Designing a minibinder for a Leptospira abasic site processing protein

How can a small protein cover exposed hydrophobic side chains while satisfying the backbone groups and charges around them? That is the problem posed by this surface of strands and loops on the abasic site processing protein from Leptospira. Burying hydrocarbon is generally favorable, but a polar group that loses its water needs another partner. All structures and outcomes here are computed predictions, with no experimental check.

Target sequence: MCGRFGYTIIKLKDGTEKWIRLIQGTQVFDIQKVEDSFRRSPNLEFYPSAFAPVIHSEPNTNEIILDSMQWGIQPEWSPKPIFNTREERLFATSFWSSAAKCKRCIIPASYFNEWKSEKGTKVKYKIFPKSGESFCFAGIYGNVPNQSTNQLWFSILTQEGNQLMKEIHNSGGNQGRQPVHLTEDCWEEWLDPKISEEQQIRSLIQTYSSEFIDAVPELSEPMLF

Starting binder, 63 residues: MRMKIVRRGDRFYAVVTFDDGSVKEYLVKDAWFEVDEERRRLLLVVKSEDGEPVPEYVIHAER

Predicted structure:
């Protein structure tokens, strides 16, 4: 599944900068459309173990919070760190279901990356919404066990990919998967820790078609030949 | 230092916890992510309603 996502700010010809709004429900979270120059703009990439901005609702206060959480967790029972959770397995174990019931979160991102296997090489693609809006990835989070701090981890939910994603994400153990993206109409309920029933939570998980996204190969910079 | 943006009703506050444990809250006028390409960092930048400077917060730095 996706092990990389990122953010970009694009300077327009007149010097105006575009930015991604942070928080829903006020003017703070403002998504702007961008031109094809988005593909060539500077970006910052996130990878497992990195800290990222994450939106959640504090269970005790029900306050909506933009927090910083670490991408991934390695439970004692897992031989490897876990940074994605298949939505089909969200209620399959007590570990996942306990987080799914009241510790759901949203991860805003401009794009994500996947690698396409082509003629024996891997080509890196940038995948982003055609609308120019941010992704709002669905996730779950928790406390890092045995820490003296209030450090939080998160995992991004994944699902069966649309046709385009099956063409791009065409190799590896998670081939054909895509991250779960939530539209605005689902955010409030997804973040609400009082919504804890499995069927209600599952009803919030959305899919998206190939027509929602574009995918472009990233150019190597500089070309070193 | 740590920073959170907290929604309380229709207002947003930047809640800053300093290394000595003290806490200061700023009423947010505007907040955005900023990419510092040179240092490979993601910043959370906040402009307060009253114009008081809000500390710059580094969310993530690339390795």

Mutations are always in the binder. Each design is made from the running best, initially the starting binder, and compared with it.

Are glutamate in place of Arg7, phenylalanine in place of Leu44 and phenylalanine in place of His60 likely to hurt the interaction?

Prediction: Yes, they likely hurt it. Position 7 loses its backbone hydrogen bond with target Ile64, and position 60 its bond to the backbone of target Glu45. In a shifted pose, binder Phe44 meets target Ile31 and binder Phe60 moves toward target Phe38. The new packing apparently cannot repay the losses.

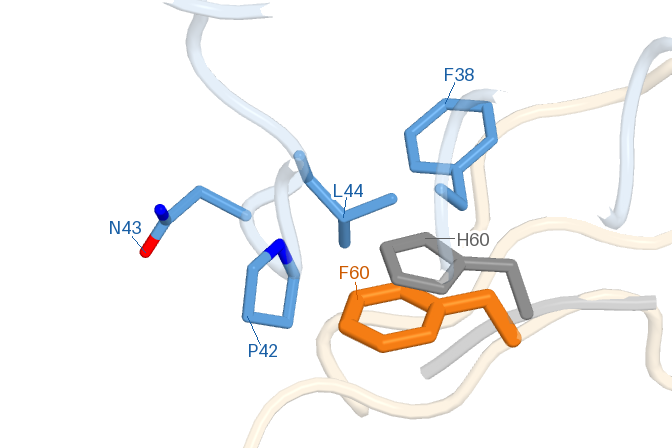
Phenylalanine (orange) in place of His60 (gray, overlaid on the new pose), with target Phe38, Pro42, Asn43 and Leu44 in blue. The close-ups each come from a single predicted structure, whose polar contacts are dashed; the text counts only contacts that most of the models share.

Up, down or flat: binding with arginine in place of Ile59 and tryptophan in place of Arg63?

Prediction: Far down. Binder Ile59 had rested against target Ala52 and Pro53, and binder Arg63 against target Tyr47. No reliable pose emerges, perhaps because a charge suits that nonpolar patch poorly.

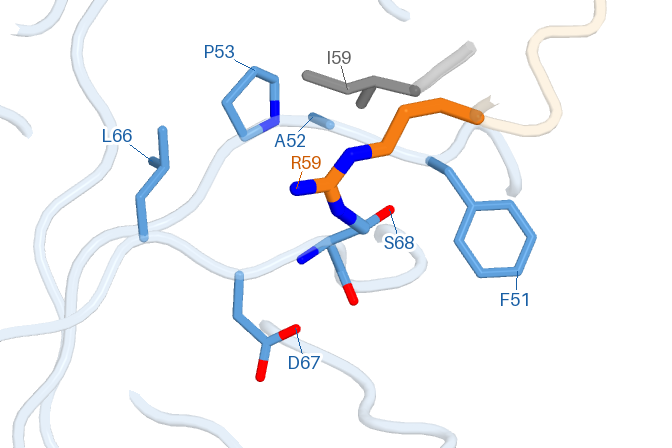
Arginine in place of Ile59, with target Ala52 and Pro53.

Would skipping valine in place of Arg41, lysine in place of His60 and arginine in place of Ala61 mean missing a better binder?

Prediction: No, expected binding falls sharply, and the pose is uncertain. Positions 41 and 61 had only grazed the target, whereas His60 lay among target Leu44, Phe46, Tyr47 and Ala50. Flexible lysine may fill that space less well than a ring.

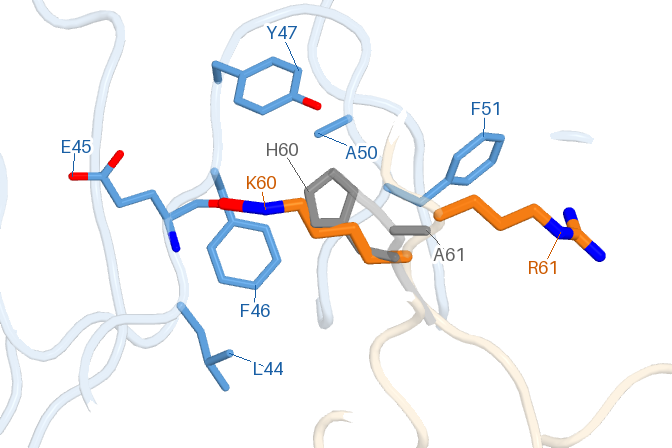
Lysine in place of His60 and arginine in place of Ala61, with target Phe46 and Tyr47.

Would methionine in place of Arg2, glutamine in place of Arg7 and aspartate in place of Glu37 harm the interaction?

Prediction: Yes, probably severely. The binder cannot be placed with confidence. Neutral methionine cannot keep Arg2's salt bridge to target Asp67, though disturbed contacts with target Ile64 and Pro42 could also contribute.

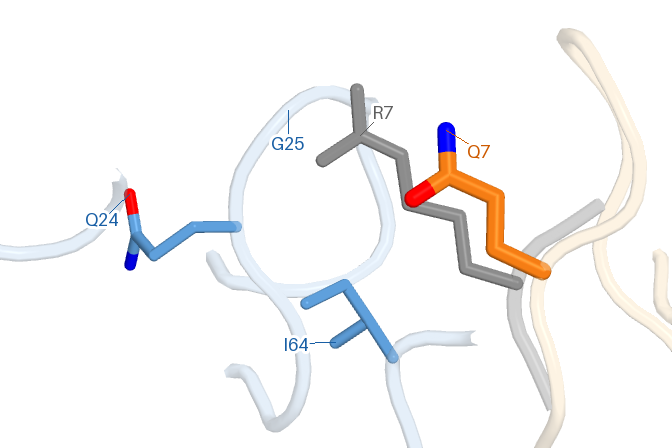
Glutamine in place of Arg7, overlaid on the earlier pose, with target Gln24, Gly25 and Ile64.

Does binding rise, fall or hold with lysine in place of Arg8 and serine in place of Phe12?

Prediction: It falls. The pose shifts, and Lys8, though still positive, loses the salt bridge to target Glu63. Ser12 trades packing against target Val28 for a hydrogen bond to the backbone of target Gln27. Arginine's reach, the ring's bulk or both may matter.

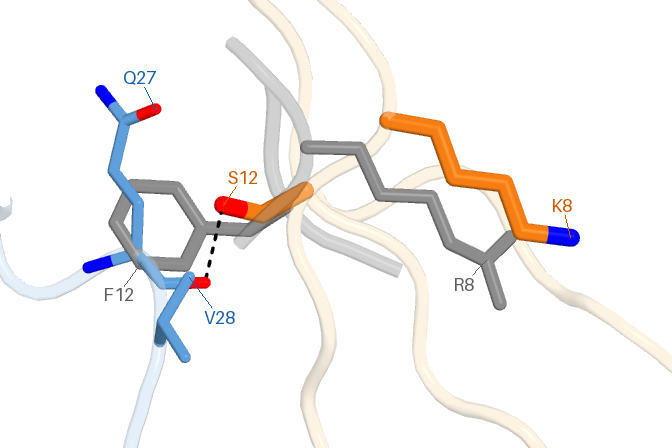
Serine in place of Phe12 and lysine in place of Arg8, in the new pose, with target Gln27 and Val28.

Suppose we pass over glutamate in place of Asp10, aspartate in place of Glu34 and isoleucine in place of Leu44. Do we miss an improvement?

Prediction: No, modelled binding is far worse. No dependable pose appears, yet these positions had little or no target contact, so the contacts do not explain the result.

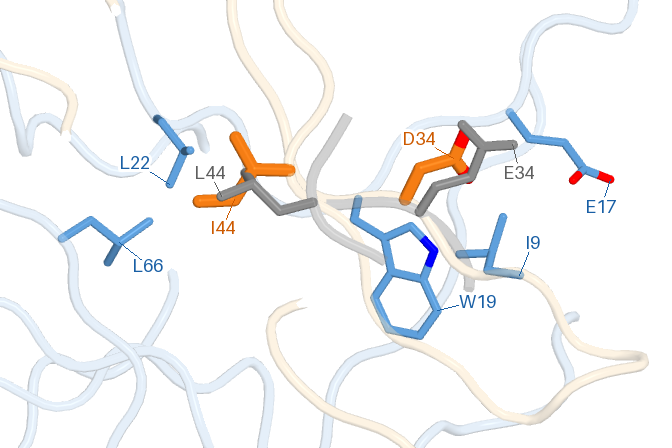
Isoleucine in place of Leu44 and aspartate in place of Glu34, with target Ile9, Trp19 and Leu66.

Is the interaction likely to suffer with aspartate in place of Glu37 and arginine in place of Glu62?

Prediction: Yes, greatly. Binder Glu62 had leaned on target Leu44 and hydrogen bonded to the backbone of target Glu45. Reversing its charge may break that arrangement, but the new pose is too uncertain to tell.

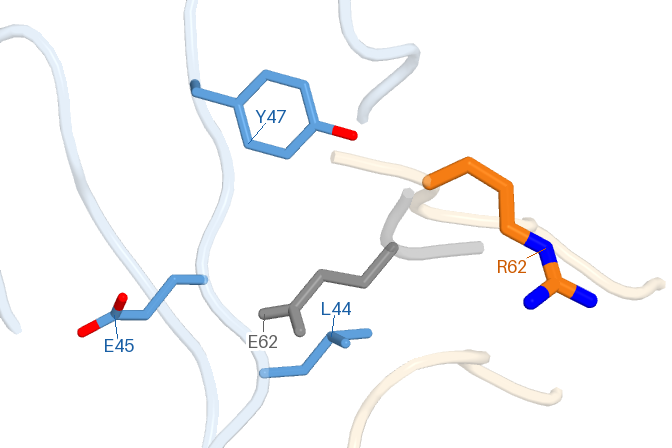
Arginine in place of Glu62, overlaid on the earlier pose, with target Leu44, Glu45 and Tyr47.

Up, down or flat: binding with leucine in place of Ala31, alanine in place of Leu42 and aspartate in place of Glu62?

Prediction: Steeply down, with no trustworthy pose. Binder Leu42 had nestled among target Tyr7, Leu44, Phe46 and Pro53. Alanine would probably leave a hollow there, although its effect is not isolated.

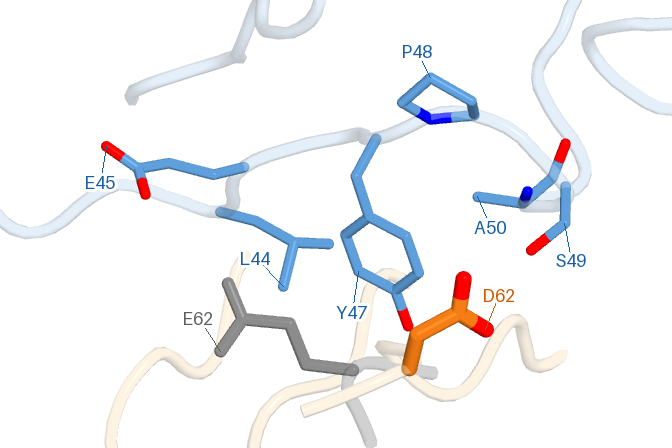
Aspartate in place of Glu62, overlaid on the earlier pose, with target Leu44, Glu45 and Tyr47.

Would leaving out phenylalanine in place of His60 and methionine in place of Glu62 cost us a better binder?

Prediction: No, computed binding declines drastically, and the pose is unresolved. Both original residues hydrogen bonded to the backbone of target Glu45. The replacements offer mainly hydrophobic bulk, suggesting that this edge needs polar partners.

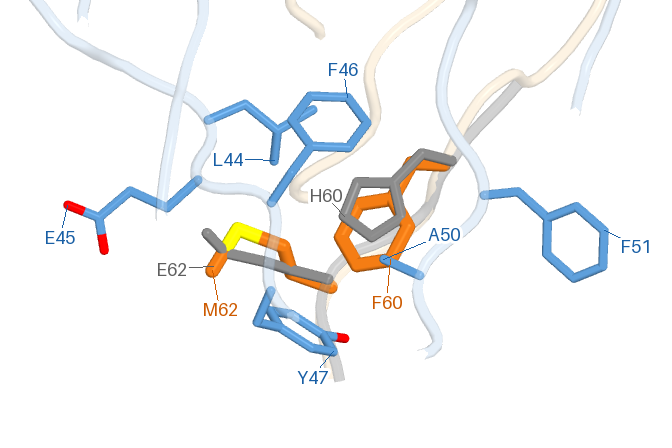
Phenylalanine in place of His60 and methionine in place of Glu62, overlaid on the earlier pose, with target Glu45 and Phe46.

Might arginine in place of Glu37, arginine in place of Glu62 and alanine in place of Arg63 weaken the interaction?

Prediction: Yes, by a wide margin. The original loop residues touched target Pro42, Leu44 and Tyr47, respectively. Two charge reversals and a truncation may unsettle those contacts, and no convincing pose remains.

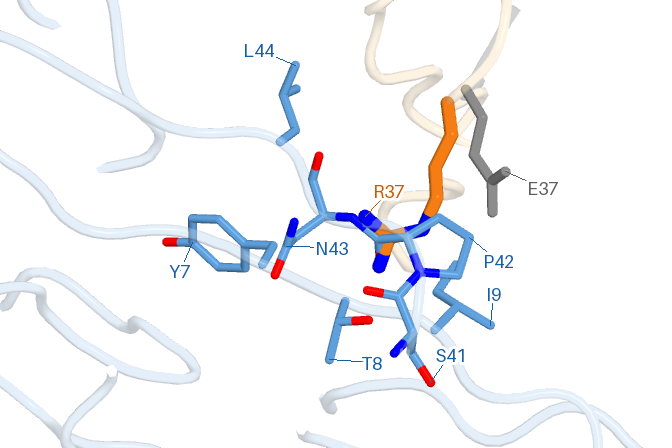
Arginine in place of Glu37, overlaid on the earlier pose, with target Ile9 and Pro42.

Stronger, weaker or unchanged: binding with arginine in place of Lys4, glutamate in place of Asp30 and glutamine in place of Arg41?

Prediction: Far stronger. Arg4 keeps the packing against target Ile65 and Asp67 and adds a salt bridge to the latter. Position 30, which had only brushed target Trp19, now pairs with target Lys18, while position 41 still just skims target Leu44. The pose shifts, and binder Ala31 gains a backbone hydrogen bond with target Leu22. Longer side chains of the same charge plausibly reach their partners better, though no single mutation can be credited. All three carry forward in the new running best.

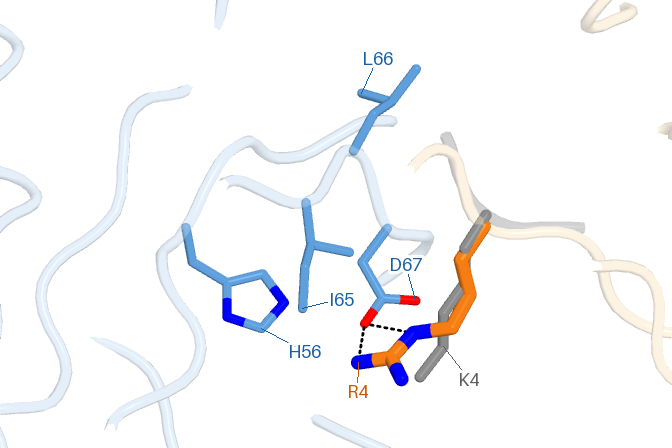
Arginine in place of Lys4, with target Ile65 and Asp67.

If we set aside arginine in place of Lys29 and arginine in place of Glu37, do we overlook a better binder?

Prediction: No, expected binding is much poorer, with no credible pose. Binder Lys29 had scarcely reached target Gln24, and binder Glu37 lay against target Ile9, near Glu17. Relieving that like-charge pairing looks attractive, so the contacts offer no clear explanation.

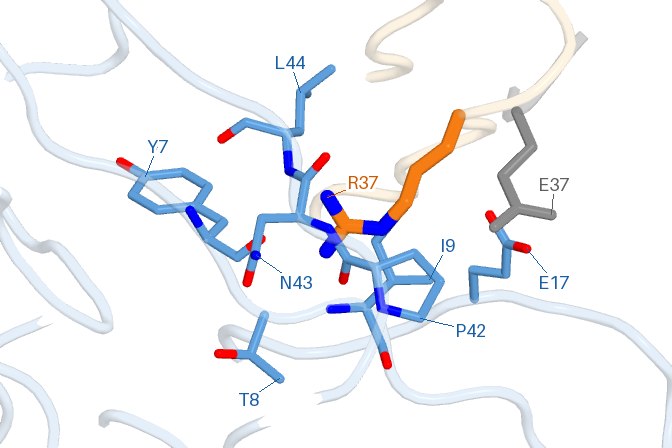
Arginine in place of Glu37, overlaid on the earlier pose, with target Ile9, Lys11 and Glu17.

Are tryptophan in place of Phe12, leucine in place of Ile59 and asparagine in place of Glu62 likely to hurt binding?

Prediction: Yes, badly. Trp12 keeps contact with target Ile23 and exchanges target Gln24 for Val28, but positions 59 and 62 now make only glancing contact. Binder Arg4 loses its salt bridge and His60 its hydrogen bond, suggesting that modest changes of shape or charge can loosen the wider interface.

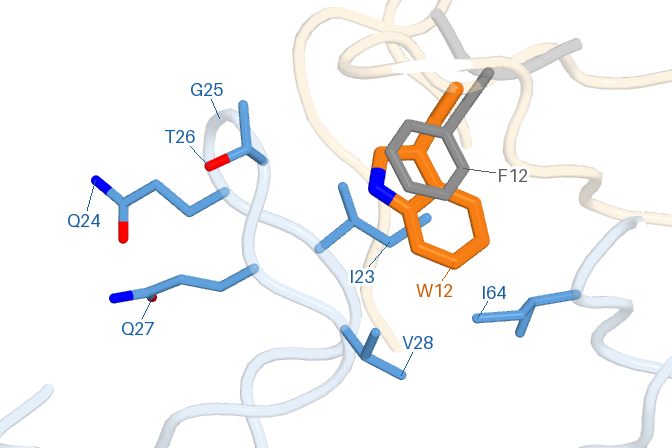
Tryptophan in place of Phe12, with target Ile23, Gln24 and Val28.

Up, down or flat: binding with isoleucine in place of Arg4 and aspartate in place of Glu62?

Prediction: Far down. The binder adopts a different pose, with Ile4 against target Asp30 and binder Asp62 forming a salt bridge and backbone hydrogen bond with target Arg39. These seem poor substitutes for the links to target Asp67 and Glu45.

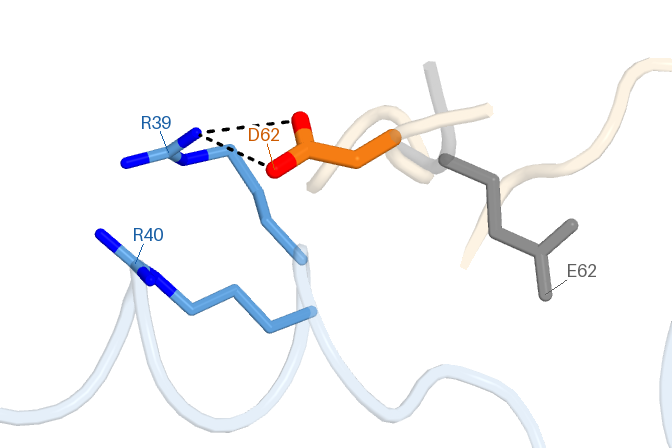
Aspartate in place of Glu62, in the new pose, with target Arg39 and Arg40.

Would omitting phenylalanine in place of Arg4, histidine in place of Glu37 and aspartate in place of Glu62 mean missing a gain?

Prediction: No, modelled binding drops heavily, and the placement is unreliable. Phenylalanine cannot form a salt bridge with target Asp67, and aspartate may be too short to reach the backbone of target Glu45.

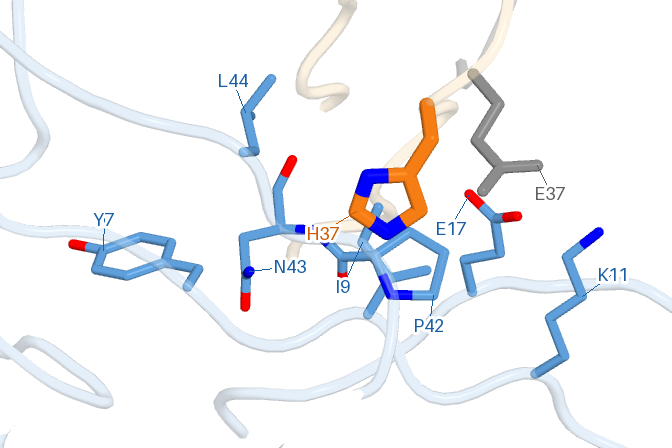
Histidine in place of Glu37, overlaid on the earlier pose, with target Ile9 and Glu17.

Would tyrosine in place of Arg8, phenylalanine in place of Val35 and glutamate in place of Ile59 damage the interaction?

Prediction: Yes, probably severely, leaving no well-defined pose. Tyrosine removes the charge paired with target Glu63, phenylalanine may crowd target Ile9 and Leu44, and glutamate brings charge to nonpolar target Ala52 and Pro53. Any could be responsible.

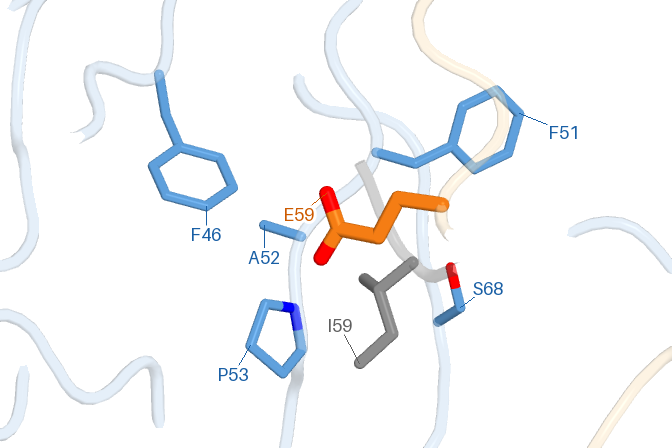
Glutamate in place of Ile59, overlaid on the earlier pose, with target Ala52 and Pro53.

Does binding rise, fall or hold with lysine in place of Arg11 and phenylalanine in place of Val45?

Prediction: It rises, and both mutations join the running best. Neither position contacts the target consistently, before or after. Elsewhere, binder Arg2 gains a hydrogen bond to the backbone of target Asn150, and the backbone of binder Ala61 gains one to target Tyr47, while binder Leu44 loses contact with target Leu66. The effect may be indirect, through the binder's own fold.

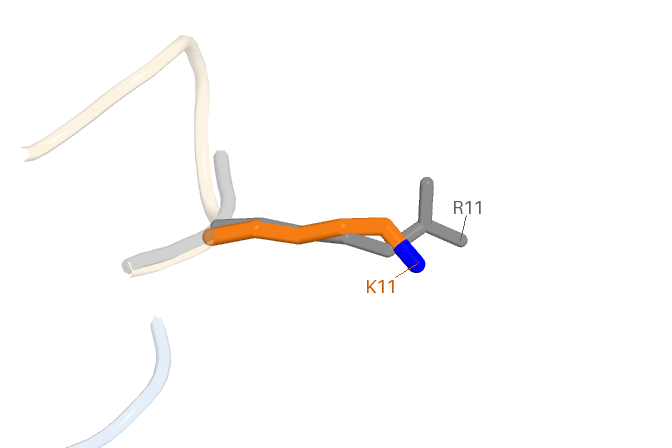
Lysine in place of Arg11, with no target residue close enough to show.

The best design overall therefore carries Arg4, Lys11, Glu30, Gln41 and Phe45. It has a confidently modelled interface and is predicted to bind far better than the start.

Final sequence: MRMRIVRRGDKFYAVVTFDDGSVKEYLVKEAWFEVDEERRQLLLFVKSEDGEPVPEYVIHAER

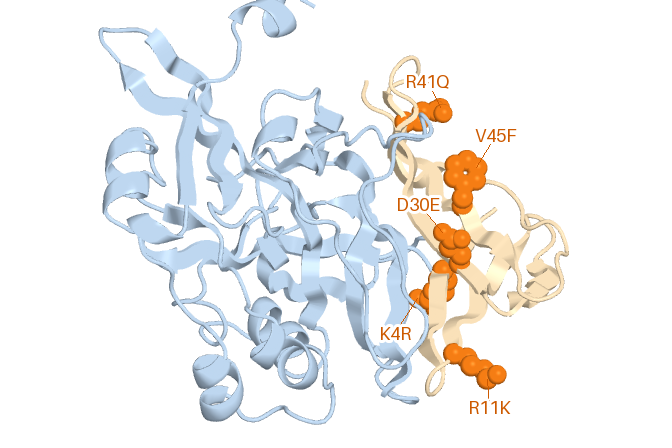
The final complex, with the target pale blue, the binder pale orange and side chains that differ from the start as orange spheres.

What does this target want? The predictions favor a hydrophobic center, with binder Phe33, Val35, Leu42 and Ile59 covering the region around target Leu44, Phe46, Pro53 and Leu66. Backbone hydrogen bonds join binder positions 5, 7 and 31 to target Leu66, Ile64 and Leu22. Around these, the predictions favor long charged side chains: arginines at 2 and 4 for target Asp67, arginine at 8 for target Glu63, and perhaps glutamate at 30, although its bridge to target Lys18 is not evident in the final model. They also favor histidine at 60 and glutamate at 62, which combine packing with hydrogen bonds to the backbone of target Glu45.

The predictions argue against charge at binder position 59, a small residue at 42, and replacing binder Glu37, His60 or Glu62. Both glutamates sit near like charges, yet every design that changes either fares far worse. Because the mutations come in groups, each of these preferences remains an inference.